# Fitting a minibinder around a phosphoesterase loop

The surface covered by this binder is mostly loop: a stretch with an exposed phenylalanine and accessible backbone, bordered by charged side chains. It belongs to a phosphoesterase from Eubacteriales, and the binder is a helical miniprotein of 87 residues.

Target sequence: MRIVVISDTHRSYRVLREIVEKHERDADLFLFAGDGERELEDIRDEFIRKTFLAVCGNCDFASLEPTRRIVMAGNVKIFLTHGHMYGVKGSTAGILSAARESGAEVAVYGHTHVAYAGYEDGIYLLNPGSAAQPRAGRPSYGIIDITAGGIVPLIVEL

Starting binder sequence: MSEREMVLKYEMLESAAQGDFEKGLKAYAEFFGLTPDQVEEQLEIIKNLTPERKEKVKEKYRGLLEEFREESPEEFEKGKKIVEAQQ

Co-folded model of the target and the binder:
Amino acid sequence: MRIVVISDTHRSYRVLREIVEKHERDADLFLFAGDGERELEDIRDEFIRKTFLAVCGNCDFASLEPTRRIVMAGNVKIFLTHGHMYGVKGSTAGILSAARESGAEVAVYGHTHVAYAGYEDGIYLLNPGSAAQPRAGRPSYGIIDITAGGIVPLIVEL
Amino acid sequence: MSEREMVLKYEMLESAAQGDFEKGLKAYAEFFGLTPDQVEEQLEIIKNLTPERKEKVKEKYRGLLEEFREESPEEFEKGKKIVEAQQ
Repeated sequence: MRIVVISDTHRSYRVLREIVEKHERDADLFLFAGDGERELEDIRDEFIRKTFLAVCGNCDFASLEPTRRIVMAGNVKIFLTHGHMYGVKGSTAGILSAARESGAEVAVYGHTHVAYAGYEDGIYLLNPGSAAQPRAGRPSYGIIDITAGGIVPLIVEL
Repeated sequence: MSEREMVLKYEMLESAAQGDFEKGLKAYAEFFGLTPDQVEEQLEIIKNLTPERKEKVKEKYRGLLEEFREESPEEFEKGKKIVEAQQ
């Protein structure tokens, strides 16, 4: 199973579409970690056969997307949030605690515009970075590959 | 969480839950540090919400307010008490 993780596109429909089109044939699921709801709505209308699960970001005050979501990818539980409600710019402790309480093996967040893939306290932690406005490094997105051999979170630079 | 942040979190959630989206957005913007351009964009979105979508946004914020009360009851009560004392 391949999950493509995108966040913080900040009105860049072109970049979002580029990533989705690239992975149209190999992605089983797309996760969107917030701050790009307008362009995601357009992408959903264009790629009607693909599944997009999203949360709202701090720029999405009137959004109907939840602030956090539990995603089941096969038997792997993923905690998805933008992170703004957890103060993620200061510390990841809040999202790790929420993910652990949920029984999640993977926690996905955004908001910082800084890509990160790691393993902390028994949880895989992934921030795809910003596809449009990275705070550090190149624009990026994430991939989570789930196989019989395990869970592999990856950062992909654009 | 600072006392100011507790007040802002309570105000943003309570005001939006009651349908006062402009008041809710004002507290929200200070709490999350939104720029003036970001606030203006959100005001335009609010202005264009249908009645049906307004009710769904209110329902979402009612849930978030209850979540705040359940998960952080001391912070919730402190924010609420200060806000109500200013009314």

At the start, the binder's A16, L25, Y28, Q42, I46 and Y61 surround the target's F61. Further out, binder glutamates form salt bridges with the target's R11 and R68. Each trial mutates the best design so far and is compared with it. Every structure here, and every rise or fall in affinity, is a computational estimate rather than a measurement.

## The loop from N58 to A62

What happens with Y to H at position 28 and L to M at position 49? Predicted affinity rises, and both mutations are carried forward. Like the tyrosine, the binder's H28 hydrogen bonds to the target's N58 backbone and rests against N58 and F61. M49, like the leucine, only grazes target A62, while binder R53 gains a hydrogen bond to the A62 backbone. That bond may help, but the contacts do not reveal which mutation matters.

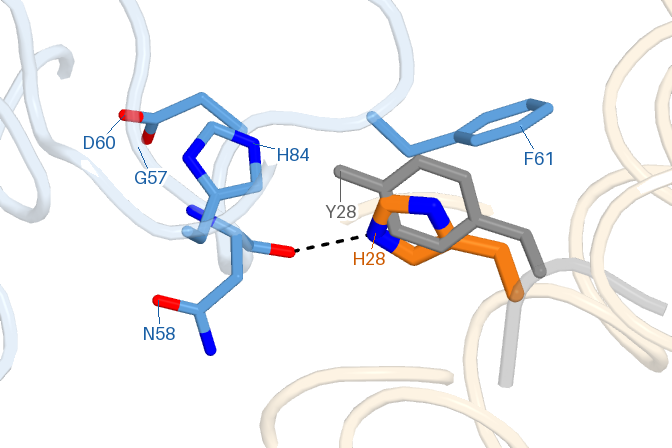
Y to H at position 28, with the old side chain gray, the new one orange, and target residues including N58 and F61 blue. These views use one predicted model apiece and draw its polar contacts as dashes; only those that persist from model to model count as bonds in the text.

How about Q to R at position 42, M to R at position 49 and K to I at position 60? The predicted loss is large. Both arginines form salt bridges with target E37, but R42 lacks the glutamine's hydrogen bonds to the target backbone at C59 and A62. I60 trades the lysine's bonds to the backbone of target S63 and E65 for contact with L64. The new charge pairs seem a poor exchange for that backbone recognition.

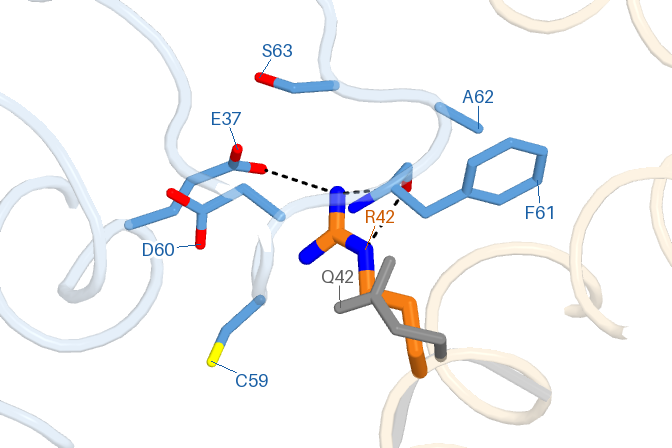
Q to R at position 42, beside the target's E37 and its loop from C59 to S63.

What follows from A to F at position 16, H to Q at position 28 and Q to Y at position 42? The modelled interaction gets much weaker. The binder's F16 reaches target F61 better than alanine does, but Q28 and the unchanged binder Y61 lose hold of that residue. Of the glutamine's backbone bonds, Y42 retains only the one to target C59. The added bulk may distort the pocket.

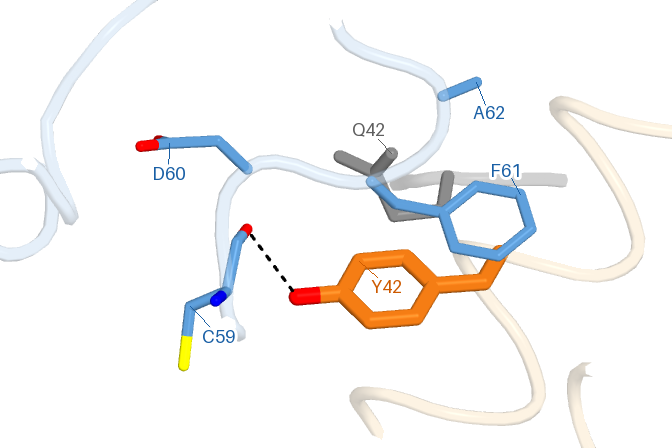
Q to Y at position 42, with the target's C59, D60, F61 and A62.

## The pocket around F61 and its rim

Where do K to N at position 9, L to T at position 25 and E to S at position 41 lead? Predicted affinity falls steeply. Position 9 stays marginal, but T25 scarcely reaches target F61, which the leucine covers, and S41 replaces a salt bridge to target R11 with a hydrogen bond. Binder Q42 also loses part of its grip on the loop. Both pocket and rim may contribute to the loss.

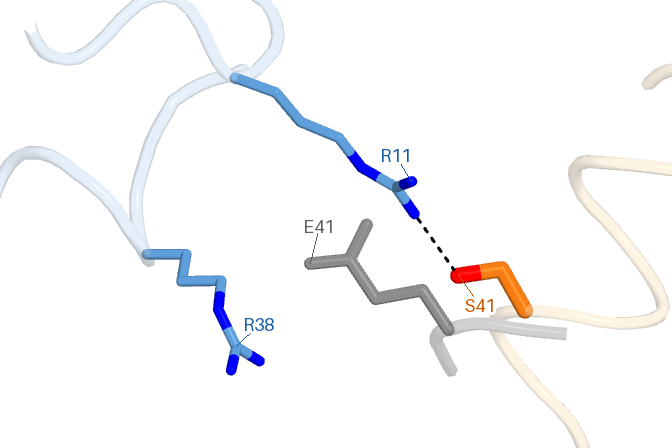
E to S at position 41, near the target's R11 and R38.

What about Q to K at position 42 with I to E at position 46? The pair is predicted to be severely damaging, and the binder can no longer be placed reliably on the target. Both original residues touch target F61, and Q42 also bonds to the loop backbone. Burying charges beside a nonpolar ring is a plausible cause, though there are no dependable new contacts to inspect.

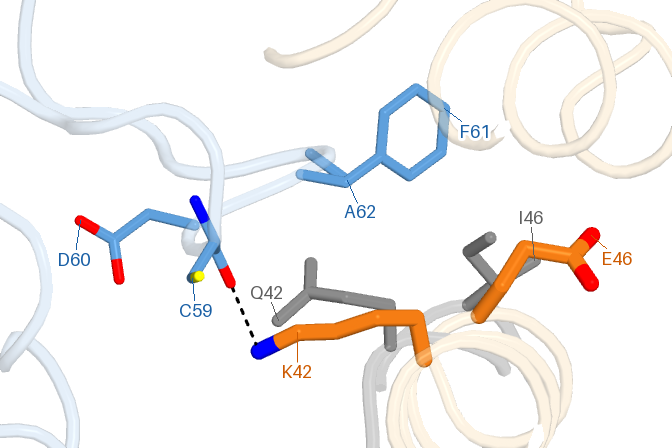
Q to K at position 42 and I to E at position 46, with the target's loop from C59 to A62.

How does the binder respond to A to L at position 16, Q to H at position 38 and Y to K at position 61? It suffers a large predicted loss. L16 and H38 make fuller contact with target F61 and C59, respectively. However, the binder's Y61 both touches target F61 and hydrogen bonds to its backbone, whereas K61 hardly meets it. Tyrosine's combination of ring and hydroxyl probably suits this site.

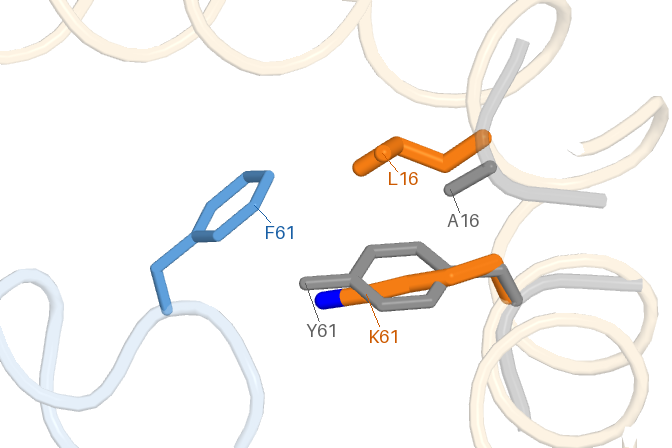
Y to K at position 61 and A to L at position 16, around the target's F61.

## The flanks at H84 and from S63 to R68

What comes of F to I at position 32 and E to S at position 67? The modelled interaction weakens sharply. The binder's F32 spans target N58, H84 and M85, while the shorter, branched isoleucine reaches only N58. S67 gives up the salt bridge to target R68. Either loss could be responsible.

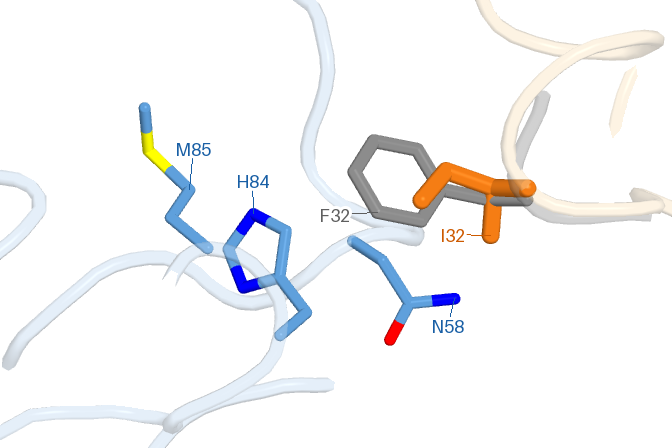
F to I at position 32, facing the target's N58, H84 and M85.

And Q to K at position 38, V to E at position 57 and Y to M at position 61? Predicted affinity drops a long way, and no trustworthy bound arrangement emerges. The original Q38 and V57 touch the target only lightly. Methionine cannot supply the tyrosine's hydroxyl, and glutamate would bring charge near the target's nonpolar A62 and L64, but these explanations remain guesses.

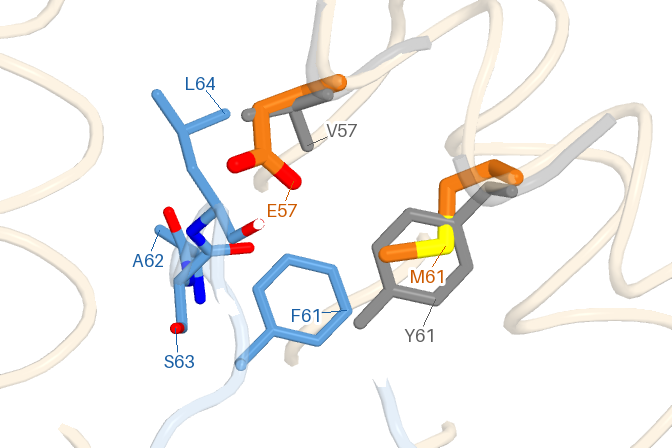
V to E at position 57 and Y to M at position 61, overlaid on the earlier design's pose beside target residues F61 to L64.

What do F to H at position 32 and I to V at position 46 do? Together they are predicted to be damaging. H32 keeps contact with target N58 and H84 but loses M85, and V46, like the isoleucine, lies against target F61. Both replacements are smaller, so they may fill their spaces less well.

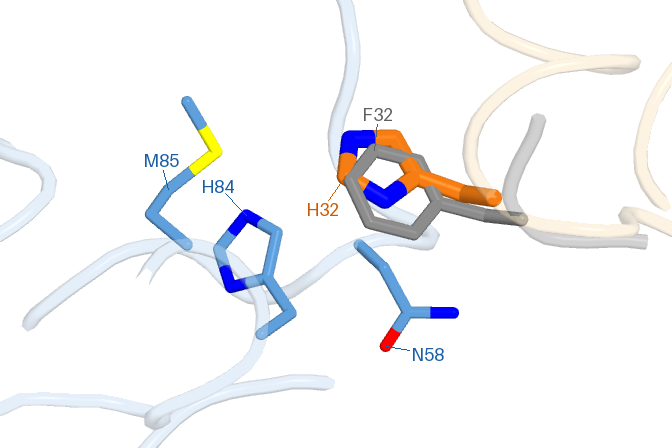
F to H at position 32, alongside the target's N58, H84 and M85.

How do L to M at position 25 and K to V at position 60 fare? They bring a large predicted loss. M25 preserves contact with target F61, whereas V60 touches target L64 and forfeits the backbone bonds to S63 and E65. Isoleucine makes the same trade in an earlier trial, suggesting that lysine's reach and hydrogen bonding matter, although neither substitution is tested alone.

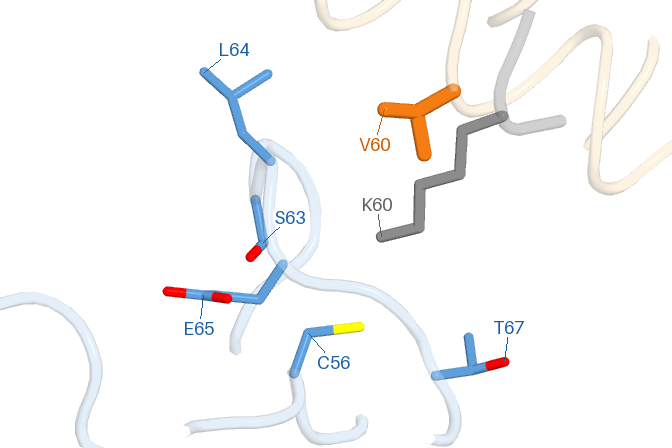
K to V at position 60, with target residues including S63, L64 and E65.

What is the effect of K to L at position 9, E to A at position 41 and R to M at position 53? Predicted affinity falls. Position 9 still only brushes target M85. A41 cannot form the salt bridge to target R11, and M53 loses the arginine's bond to the target's A62 backbone. The nonpolar replacements appear to offer little in return.

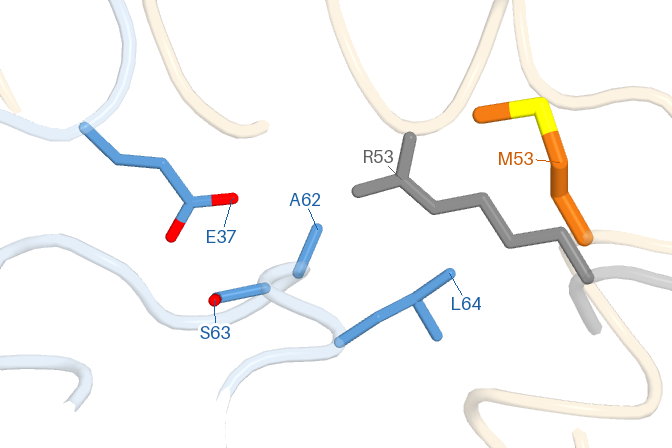
R to M at position 53, near the target's E37, A62, S63 and L64.

## Around N58, F61 and L64

What happens with G to Y at position 24 and H to Q at position 28? The modelled interaction becomes far weaker. Y24 meets target F61 more fully than glycine does, but binder L25 loses that contact. Q28 keeps the bond to the target's N58 backbone without the histidine's packing against N58 and F61. Crowding by the tyrosine, loss of the histidine ring, or both may be to blame.

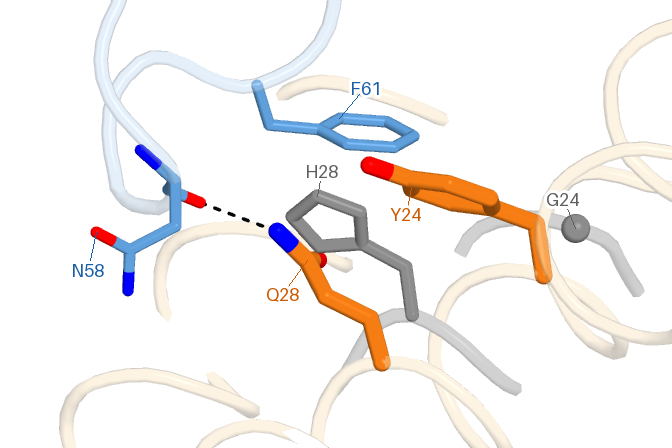
H to Q at position 28 and G to Y at position 24, beside the target's N58 and F61.

How about F to Y at position 32, E to D at position 41 and V to L at position 57? The set is predicted to be advantageous, and all three join the best design so far. Y32 touches target N58 and H84 but not M85, so losing M85 is unlikely to explain the earlier H32 result by itself. D41 moves the salt bridge from target R11 to R38. L57 settles against target A62 and L64, which valine only skims. That fuller nonpolar contact may help, but no mutation can be credited separately.

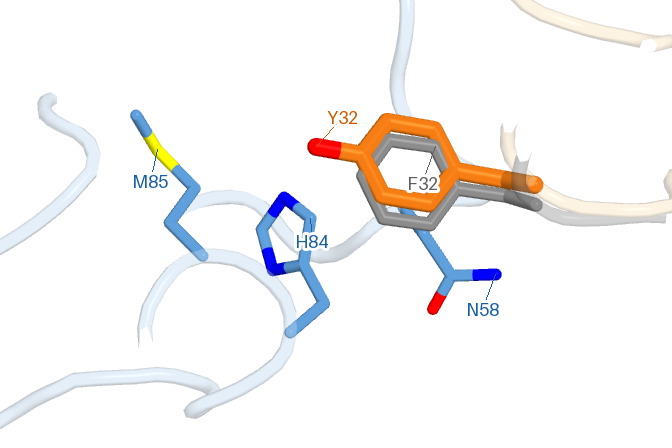
F to Y at position 32, with the target's N58, H84 and M85.

Where do F to Q at position 21 and H to M at position 28 take the design? The result is a predicted loss. Q21 makes more contact with target F61 than the phenylalanine does. M28 still lies against target N58 and F61 but cannot make the histidine's backbone hydrogen bond, which suggests that packing is only part of this position's job.

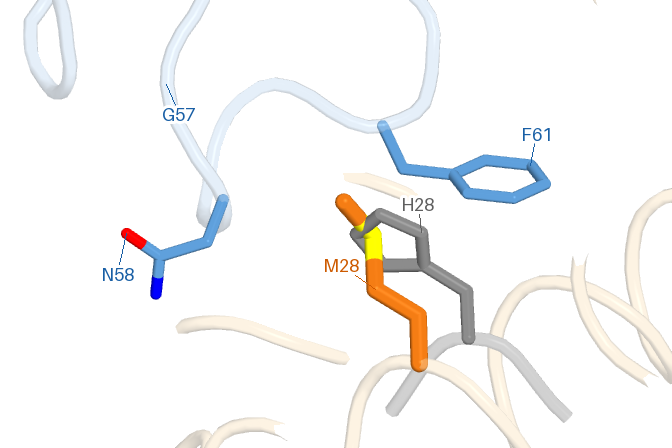
H to M at position 28, next to the target's G57, N58 and F61.

What follows from H to Q at position 28, D to E at position 41 and L to Y at position 57? Predicted affinity falls sharply, and the binder's placement becomes uncertain. The mutations alter the residues that hold the target's N58, R38 and L64. Tyrosine may be too large for the leucine's space, and every variant with Q28 fares poorly, but no reliable contacts settle the cause.

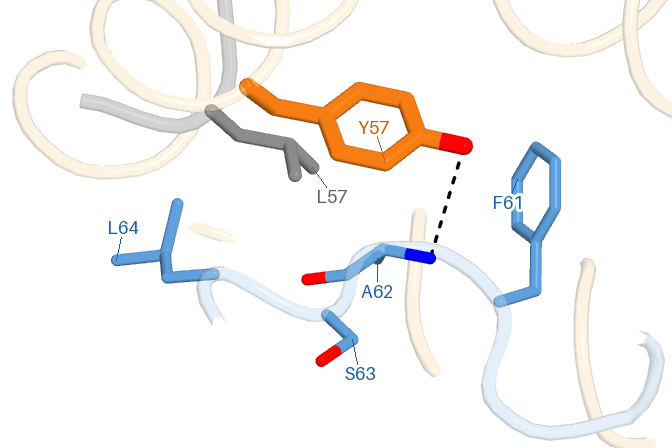
L to Y at position 57, by the target's F61, A62, S63 and L64.

## The whole interface

The best design overall carries Y to H at position 28, F to Y at position 32, E to D at position 41, L to M at position 49 and V to L at position 57. It shows a predicted gain over the start, and its interface is modelled with confidence.

Final binder sequence: MSEREMVLKYEMLESAAQGDFEKGLKAHAEFYGLTPDQVEDQLEIIKNMTPERKEKLKEKYRGLLEEFREESPEEFEKGKKIVEAQQ

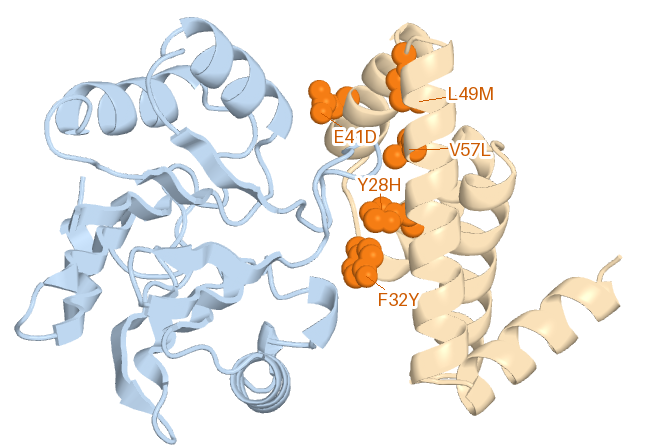
The final complex, with the target pale blue, the binder pale orange and the side chains that differ from the start as orange spheres.

The predictions favor a binder that encloses the target's F61 while hydrogen bonding to the backbone around it. On the binder, that means medium-sized nonpolar residues at 25 and 46, along with side chains that both pack and bond: histidine at 28, glutamine at 42 and tyrosine at 61. On the flanks, they favor a large aromatic ring at 32, leucine at 57, and the long hydrogen bond donors R53 and K60. Acidic residues at binder positions 41, 44, 67 and 71 pair with the target's R38 and R68.

Because the mutations come in groups, these preferences are inferences. The predictions argue against adding bulk at binder positions 16 and 24, putting charges in the pocket for target F61, and giving up backbone hydrogen bonds for extra nonpolar contact or new salt bridges.